The binder covers a mixed surface on an integron gene cassette protein from Alteromonadaceae: one face of a helix rich in charged and polar residues, an adjoining patch with two tryptophans, and a loop that offers backbone hydrogen bonds. All structures and outcomes here come from computation, so treat them as plausible predictions that nobody has measured.

Target sequence: MTERKLINELTNVCEAFKTQGNGFIWLTHQGHWRSPDVVAVFTTERQRNNALSDGWDEAFITQVTIALESIKSTPNSIRFDSEEACDKQSQGDWEKHLSKPLYH

Starting minibinder, 91 residues: NNKRPLNQEERIEVFFDIHITYKKARAEIHASSMPEKTKKKLKSALLTAAASKSAESARRLADYVEKIRGQLSPKLLKLLEKVLRLIDMLN

This is the structural model for those sequences.
């Protein structure tokens, strides 16, 4: 069971990207370790939009993909969200916010 | 003073323990008879603390746990306190 390896890899990516001081604060995952759905969370929508404009998302996707490849995994999806969006759209309820349908 | 910094292997163990304890605590919240509004707030504070592992998010969780302490089963309280202790080990 390589869920332990998934947690290790995703946490290392999270810790590395947190150091950039651009509003990224945490990530979480859902689903099977071989094909997780990953969500990266920023404090504000402005910070998220700025990071995505700067190519931060491409860098993050690359590092998650590389990290998961090392454990024979592939991300099913990678999304970018914010505490602000959760507060405004889902009343701060992260389970509701994260349960939005993901079309493949 | 008595605490030393964790090495990399020890940090990885703490990360995994946080994840496992978070999942157990979440299941206990889901199964509880607490009001749905309380469950939602507790689950969100718990997720944020477990995912960010920051002192600030842990403090917010601890404050909310204390506010609702009377509604928590002993088992659930024990799990929530364990998450807080594990995050403290990282800070």
């Amino acid at each position: 069971m390589t869920e332990r390896k998934l947690i290790n890899e995703l946490t290392n990516v999270c810790e590395a990207f947190k150091t950039q001081g651009n509003g990224f604060i945490w990530l979480t995952h859902q689903g099977h370790w071989r094909s997780p759905d990953v969500v990266a969370v920023f404090t504000t929508e402005r910070q998220r939009n700025n990071a995505l404009s700067d190519g931060w998302d491409e860098a993050f996707i690359t590092q998650v993909t590389i990290a998961l490849e090392s454990i024979k995994s592939t991300p099913n999806s990678i999304r970018f969200d914010s505490e602000e969006a959760c507060d405004k759209q889902s009343q701060g309820d992260w389970e509701k916010h994260l349960s939005k349908p993901l079309y493949h | 003073n008595n605490k030393r910094p964790l090495n990399q292997e020890e940090r990885i163990e703490v990360f995994f323990d946080i994840h496992i304890t978070y999942k157990k605590a979440r299941a206990e919240i889901h199964a509880s008879s607490m009001p749905e509004k309380t469950k939602k707030k507790l689950k969100s504070a718990l997720l944020t603390a477990a995912a960010s592992k920051s002192a600030e998010s842990a403090r917010r969780l601890a404050d909310y746990v204390e506010k609702i302490r009377g509604q928590l089963s002993p088992k659930l309280l024990k799990l929530l306190e364990k998450v807080l202790r594990l995050i403290d080990m990282l800070n």

The binder's first helix lays Ile12, Phe15, Phe16 and His19 along the target helix that carries Glu3, Arg4, Ile7, Asn8 and Thr11. Its second helix sets Leu47 against the target's Trp26 and Trp94. Each trial changes the parent, meaning the best design so far, and is judged against it. Changes are carried forward only where I say so.

Trial 1 is Ser44Gln, and the predicted effect is strongly negative. In the parent, this second-helix serine hydrogen bonds to the backbone of target Gly92 and Trp94. With glutamine, the binder cannot be placed reliably. A short hydroxyl side chain lets two backbones approach closely, and glutamine is probably too long for that gap.

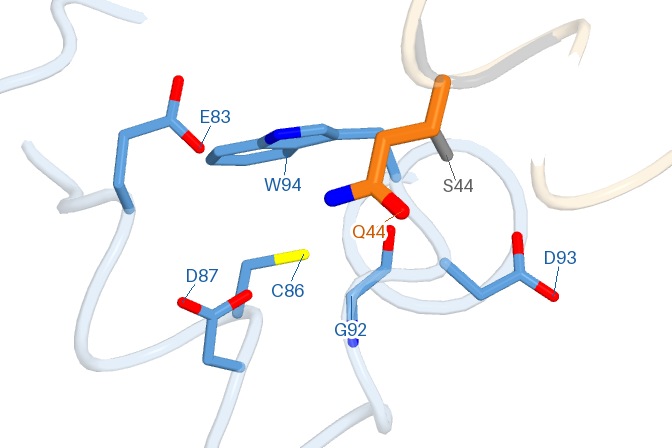
Ser44Gln laid onto the parent's pose near target Gly92, Asp93 and Trp94, with the old side chain gray, the new one orange and target residues blue. The close-ups each come from a single predicted structure, whose polar contacts are dashed; the text goes by what most predictions agree on, which may be fewer bonds.

Trial 2, Phe16Met, has a large negative predicted effect. The phenylalanine reaches from the first helix to lie against target Arg4 and Ile7, whereas the methionine variant has no dependable binding mode. Methionine is also hydrophobic, so the loss may come from trading a broad, rigid ring for a narrow, flexible chain.

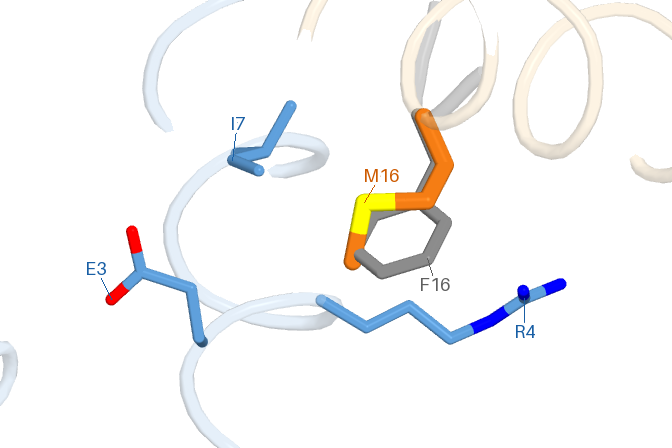
Phe16Met beside target Glu3, Arg4 and Ile7.

Trial 3 makes Arg11Tyr+Ala51Leu, with a sharply negative predicted effect. In the parent, binder Arg11 only grazes target Glu15, while binder Ala51 rests on target Trp26. The variant's placement is uncertain. Leucine may crowd the tryptophan, or the arginine's charge may matter, but this pair cannot separate the two.

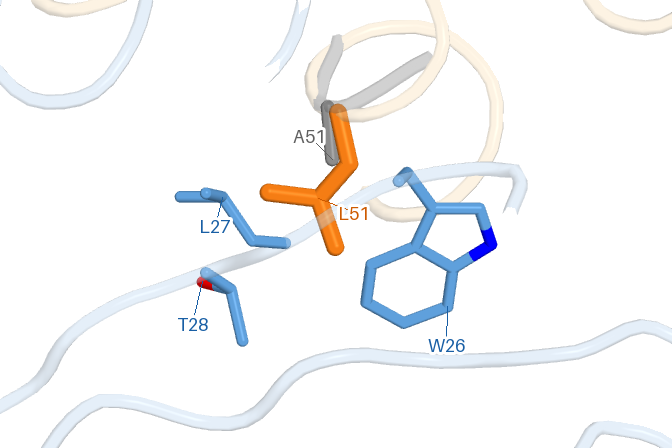
Ala51Leu overlaid on the parent's pose, with target Trp26, Leu27 and Thr28.

For trial 4, Glu13Asp+Phe15Arg, the predicted effect is strongly positive. Binder Asp13 keeps the salt bridge that glutamate made with target Arg4. At position 15, phenylalanine simply leaned on target Thr11. Arginine does that too, but also hydrogen bonds to target Asn8 and Asn12 and pairs with target Glu15. Elsewhere, binder Glu9 gains a salt bridge to target Arg4, binder Thr48 meets target Trp26, and binder Lys53 hydrogen bonds to target Thr11.

Arginine looks better matched to this polar stretch than an aromatic ring, though neither change is tested alone. Both go into the new parent.

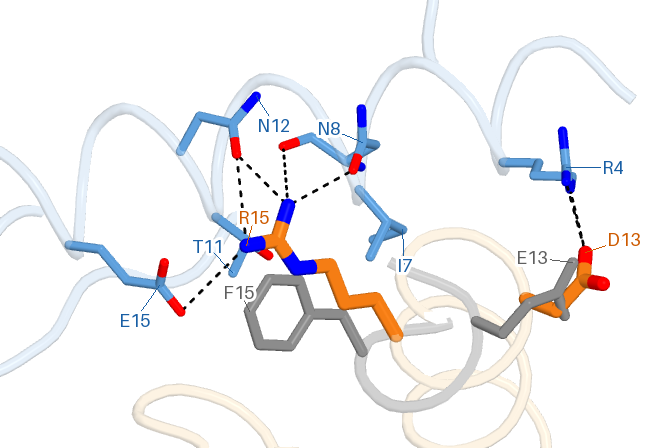
Glu13Asp+Phe15Arg facing target Arg4, Asn8, Thr11, Asn12 and Glu15.

Arg15Tyr+Lys53Asp, trial 5, comes out strongly negative in the prediction. Tyrosine retains the contact with target Thr11 but none of arginine's polar bonds. In the binder's loop, Asp53 gives up lysine's hydrogen bond to that threonine and brings a negative charge close to target Glu15. Repulsion is a plausible contributor, as is the return of a ring at position 15.

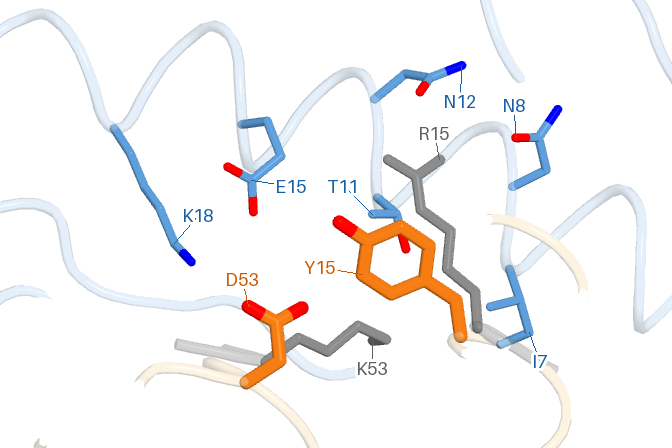
Arg15Tyr+Lys53Asp with target Asn8, Thr11, Asn12, Glu15 and Lys18.

Trial 6 is Arg15Val alone, and its predicted effect is roughly neutral. Valine touches target Thr11 without arginine's hydrogen bonds or salt bridge. Binder Phe16 gains contact with target Ile7, while binder Ile12 loses target Arg4 and binder Lys53 loses target Thr11. So the arginine's polar network appears dispensable, and may not be what drove the gain in trial 4. The parent keeps Arg15.

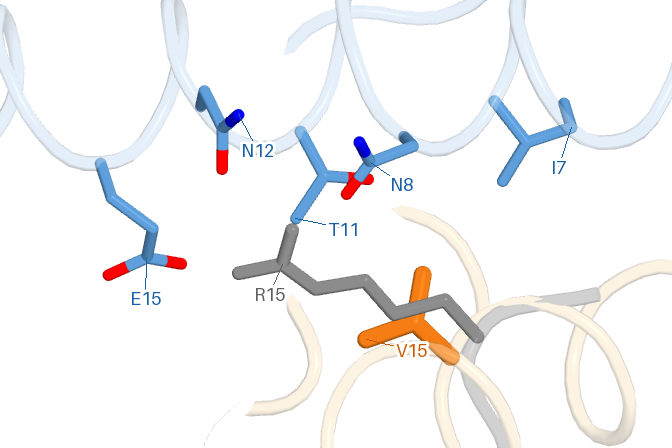
Arg15Val opposite target Ile7, Asn8, Thr11, Asn12 and Glu15.

In trial 7, Ser44Thr+Leu47Phe, the predicted effect is very negative. The parent's serine bonds to the target backbone and its leucine sits against target Trp26 and Trp94, but the variant finds no trustworthy position. Both changes add bulk to the same face of the second helix, and either might overfill a close fit.

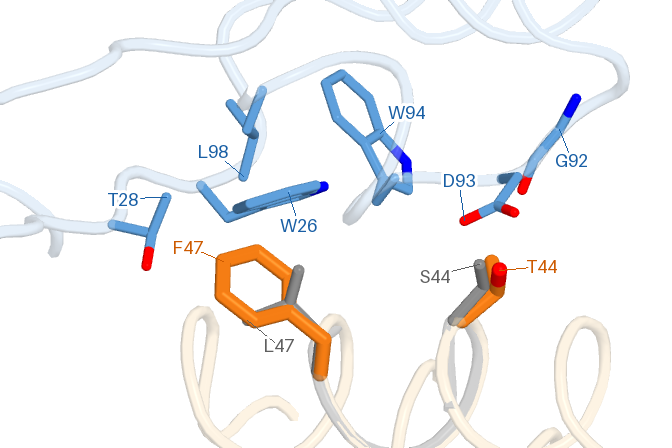
Ser44Thr+Leu47Phe superimposed on the parent's pose, near target Trp26, Gly92, Trp94 and Leu98.

Trial 8 brings His19Leu and a heavily negative predicted effect. Histidine hydrogen bonds to target Glu3 while lying against both that residue and target Ile7. With leucine, the complex is no longer modelled with confidence. Leucine could supply hydrophobic contact, but has neither a flat ring nor a donor for the carboxylate, which may explain the drop.

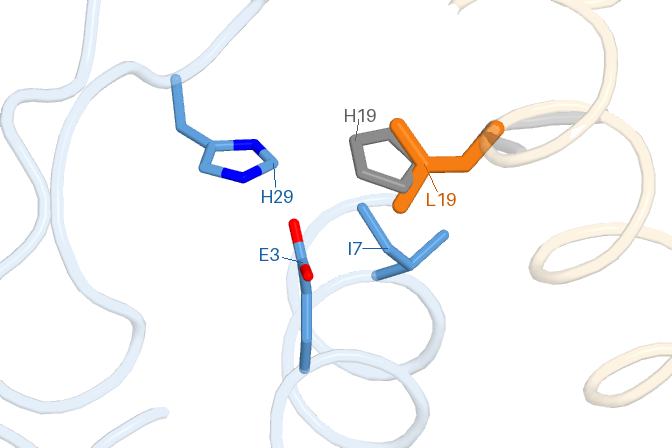
His19Leu laid onto the parent's pose beside target Glu3, Ile7 and His29.

The predicted effect of Arg26Glu, trial 9, is strongly negative. Binder Arg26 makes only glancing contact with target Glu95 in this parent, yet the variant has no reliable placement. So slight a contact hardly explains the result. More likely, putting one carboxylate near another creates repulsion.

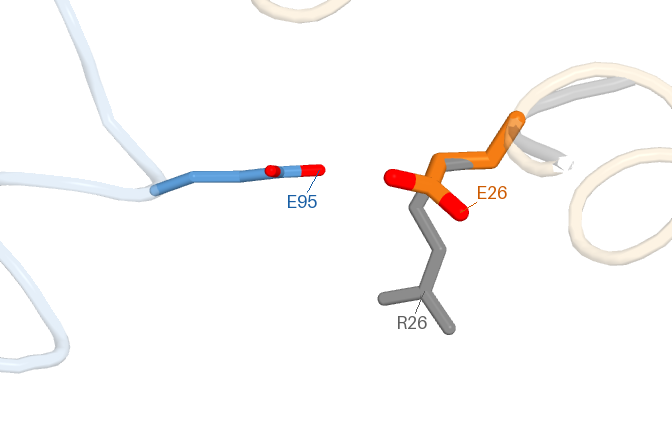
Arg26Glu overlaid on the parent's pose, with target Glu95.

Trial 10, Thr48Trp, gives a negative predicted effect. Threonine contacts target Trp26, and tryptophan extends that to target Ile25. Binder Ser52 gains a hydrogen bond to target Lys18 but leaves target Trp26, and binder Ser44 loses both backbone hydrogen bonds. The large ring seems to win local contact by shifting the second helix off its other anchors.

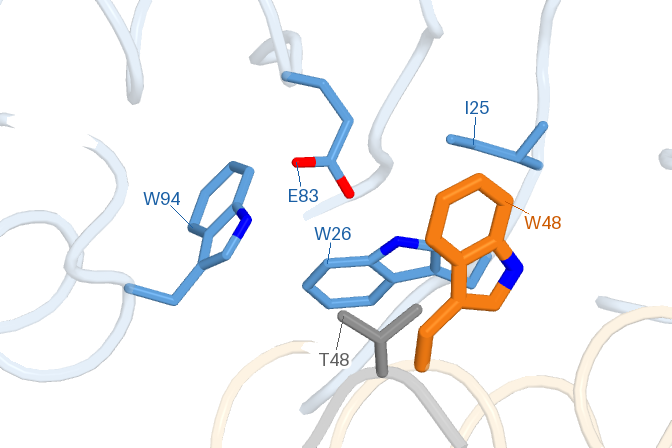
Thr48Trp among target Ile25, Trp26, Glu83 and Trp94.

With Ile12Leu in trial 11, the predicted effect is negative. Isoleucine touches both Arg4 and Asn8 on the target helix, while leucine reaches only the asparagine. The two side chains are the same size, so the position of the branch probably decides the fit.

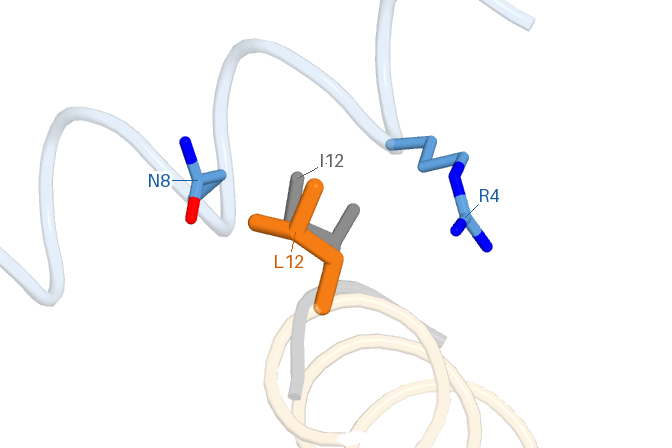
Ile12Leu next to target Arg4 and Asn8.

Trial 12 combines Glu9Ser+Lys53Arg, for a large negative predicted effect. Serine scarcely reaches target Arg4, where glutamate formed a salt bridge. Binder Arg53 still hydrogen bonds to target Thr11 but lacks lysine's packing there. Binder Arg15 also loses hydrogen bonds to target Asn8 and Asn12 and its salt bridge to target Glu15, so one or both changes appear to disturb the wider interface.

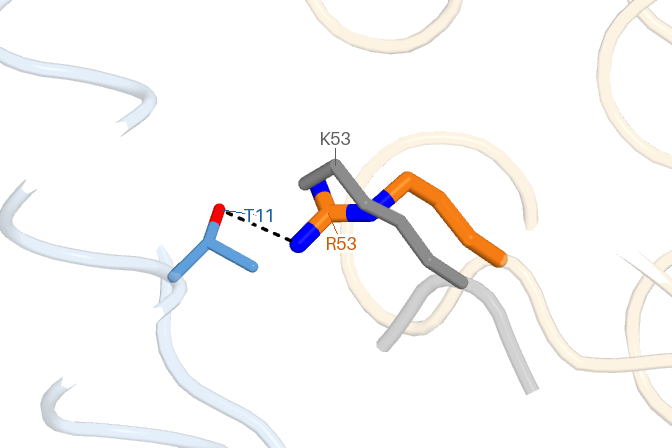
Lys53Arg with target Thr11.

Trial 13 is Glu9Asp, which is negative in predicted effect. The charge stays, but the salt bridge to target Arg4 fades to a marginal contact. Aspartate is one methylene shorter, which suggests that this position needs reach as well as charge.

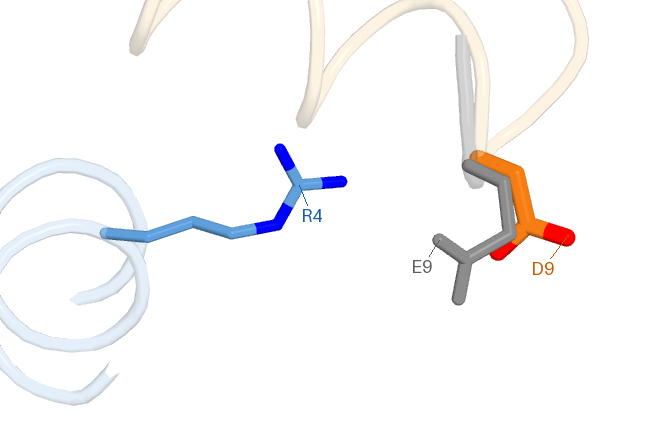
Glu9Asp with target Arg4.

For His19Tyr, trial 14, the predicted effect is positive. Tyrosine preserves the hydrogen bond to target Glu3 and the packing against target Glu3 and Ile7, and adds contact with target His29. Binder Lys53 loses its hydrogen bond to target Thr11. Together with the leucine result, this suggests that the site suits a ring bearing a hydrogen bond donor, and that the longer one fills it better. Tyr19 joins the parent.

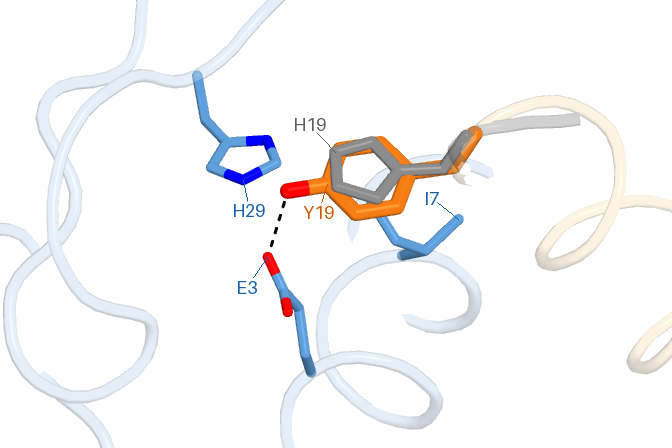
His19Tyr among target Glu3, Ile7 and His29.

Trial 15, Glu9Gln+Lys40Asn, has a strongly negative predicted effect. Glutamine makes no lasting contact in place of the salt bridge to target Arg4. Asparagine stays against target Asp93, as lysine did, and adds a hydrogen bond to it. The lost salt bridge fits the other results at position 9, although removing a positive charge beside an aspartate could also cost something.

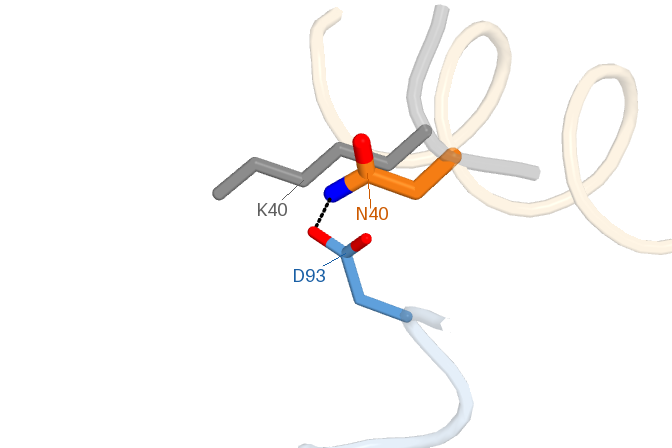
Lys40Asn beside target Asp93.

Lys23Arg+Ser52Tyr is trial 16, and the predicted effect is steeply negative. In the parent, Lys23 pairs with target Glu3, while binder Ser52 nestles against target Trp26 and hydrogen bonds through its backbone to target Lys18. No convincing arrangement emerges for the variant. Tyrosine may be too large for the serine's space, but the arginine cannot be cleared of blame.

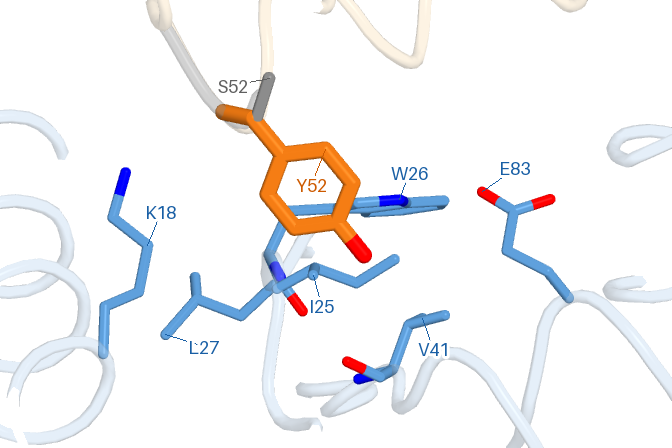
Ser52Tyr superimposed on the parent's pose, near target Lys18, Ile25, Trp26 and Leu27.

In trial 17, Arg26His, the predicted effect is about nil. The current parent's arginine forms a salt bridge with target Glu95, which histidine only brushes. Binder Arg15 loses its salt bridge to target Glu15, and binder Lys43 its packing against target Glu95. Set beside trial 9, this suggests that avoiding an acid at position 26 matters more than making the bridge. Arg26 stays.

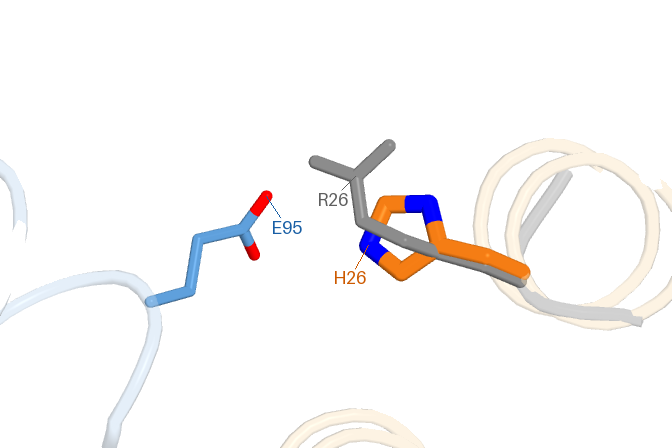
Arg26His opposite target Glu95.

Trial 18 makes Lys40Asn+Ser52Leu, with a very negative predicted effect. The parent's lysine contacts target Asp93 and its serine contacts target Lys18 and Trp26, while the variant's position is too uncertain to read. Crowding at binder position 52 would fit trial 16, but Lys40Asn also appears in trial 15, and neither change is isolated.

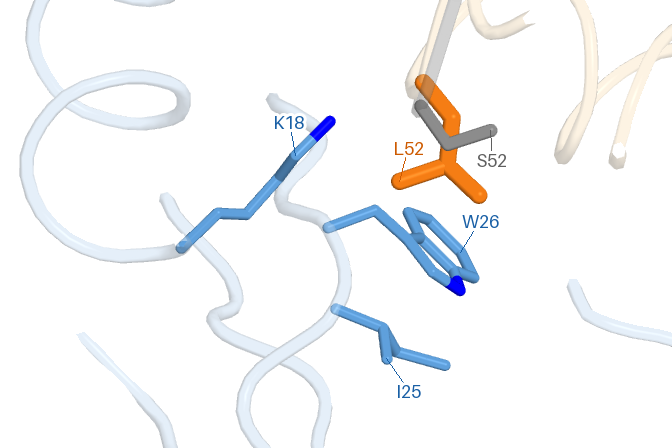
Ser52Leu with target Lys18, Ile25 and Trp26.

The predicted effect of trial 19, Arg15Gly, is strongly negative. Arginine's contacts with target Asn8, Thr11, Asn12 and Glu15 give way to a faint touch on target Ile7, and binder Glu9 and Ile12 lose their hold on target Arg4. Since valine was tolerated in an earlier parent, the likelier causes are lost packing on the threonine and glycine's tendency to loosen a helix.

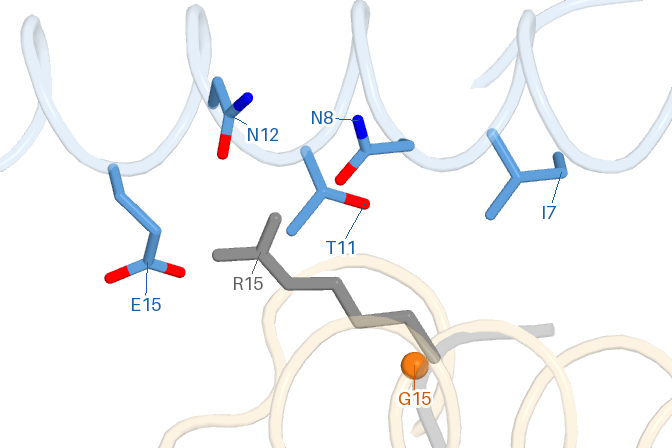
Arg15Gly facing target Ile7, Asn8, Thr11, Asn12 and Glu15.

The best design overall is the trial 14 variant, which carries Glu13Asp+Phe15Arg+His19Tyr. It ranks far above the start, and its interface is predicted with confidence.

Its sequence: NNKRPLNQEERIDVRFDIYITYKKARAEIHASSMPEKTKKKLKSALLTAAASKSAESARRLADYVEKIRGQLSPKLLKLLEKVLRLIDMLN

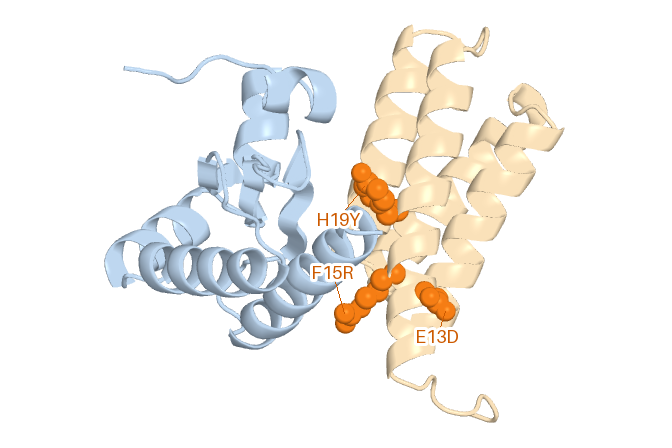
The whole final complex, target pale blue and binder pale orange, with the side chains from Glu13Asp+Phe15Arg+His19Tyr as orange spheres.

On the binder's first helix, the predictions favor surrounding target Arg4 with a full-length glutamate at position 9, isoleucine at 12, an acid at 13 and phenylalanine at 16. Position 15 seems to want a side chain that covers target Thr11. Arginine and valine serve about equally, glycine does poorly, and aromatic rings appear only in lower-ranked designs that also differ elsewhere. Position 19 favors a ring that can hydrogen bond to target Glu3, with tyrosine the best tried. Position 26 accepts arginine or histidine.

On the second helix, the predictions favor keeping the compact set of Ser44, Leu47, Thr48, Ala51 and Ser52 against the target's tryptophans and nearby backbone. Every variant that enlarges one of these ranks lower, though only positions 44 and 48 are tested alone. Besides added bulk there, the predictions argue against an acid facing target Glu95 and, less certainly, one near target Glu15.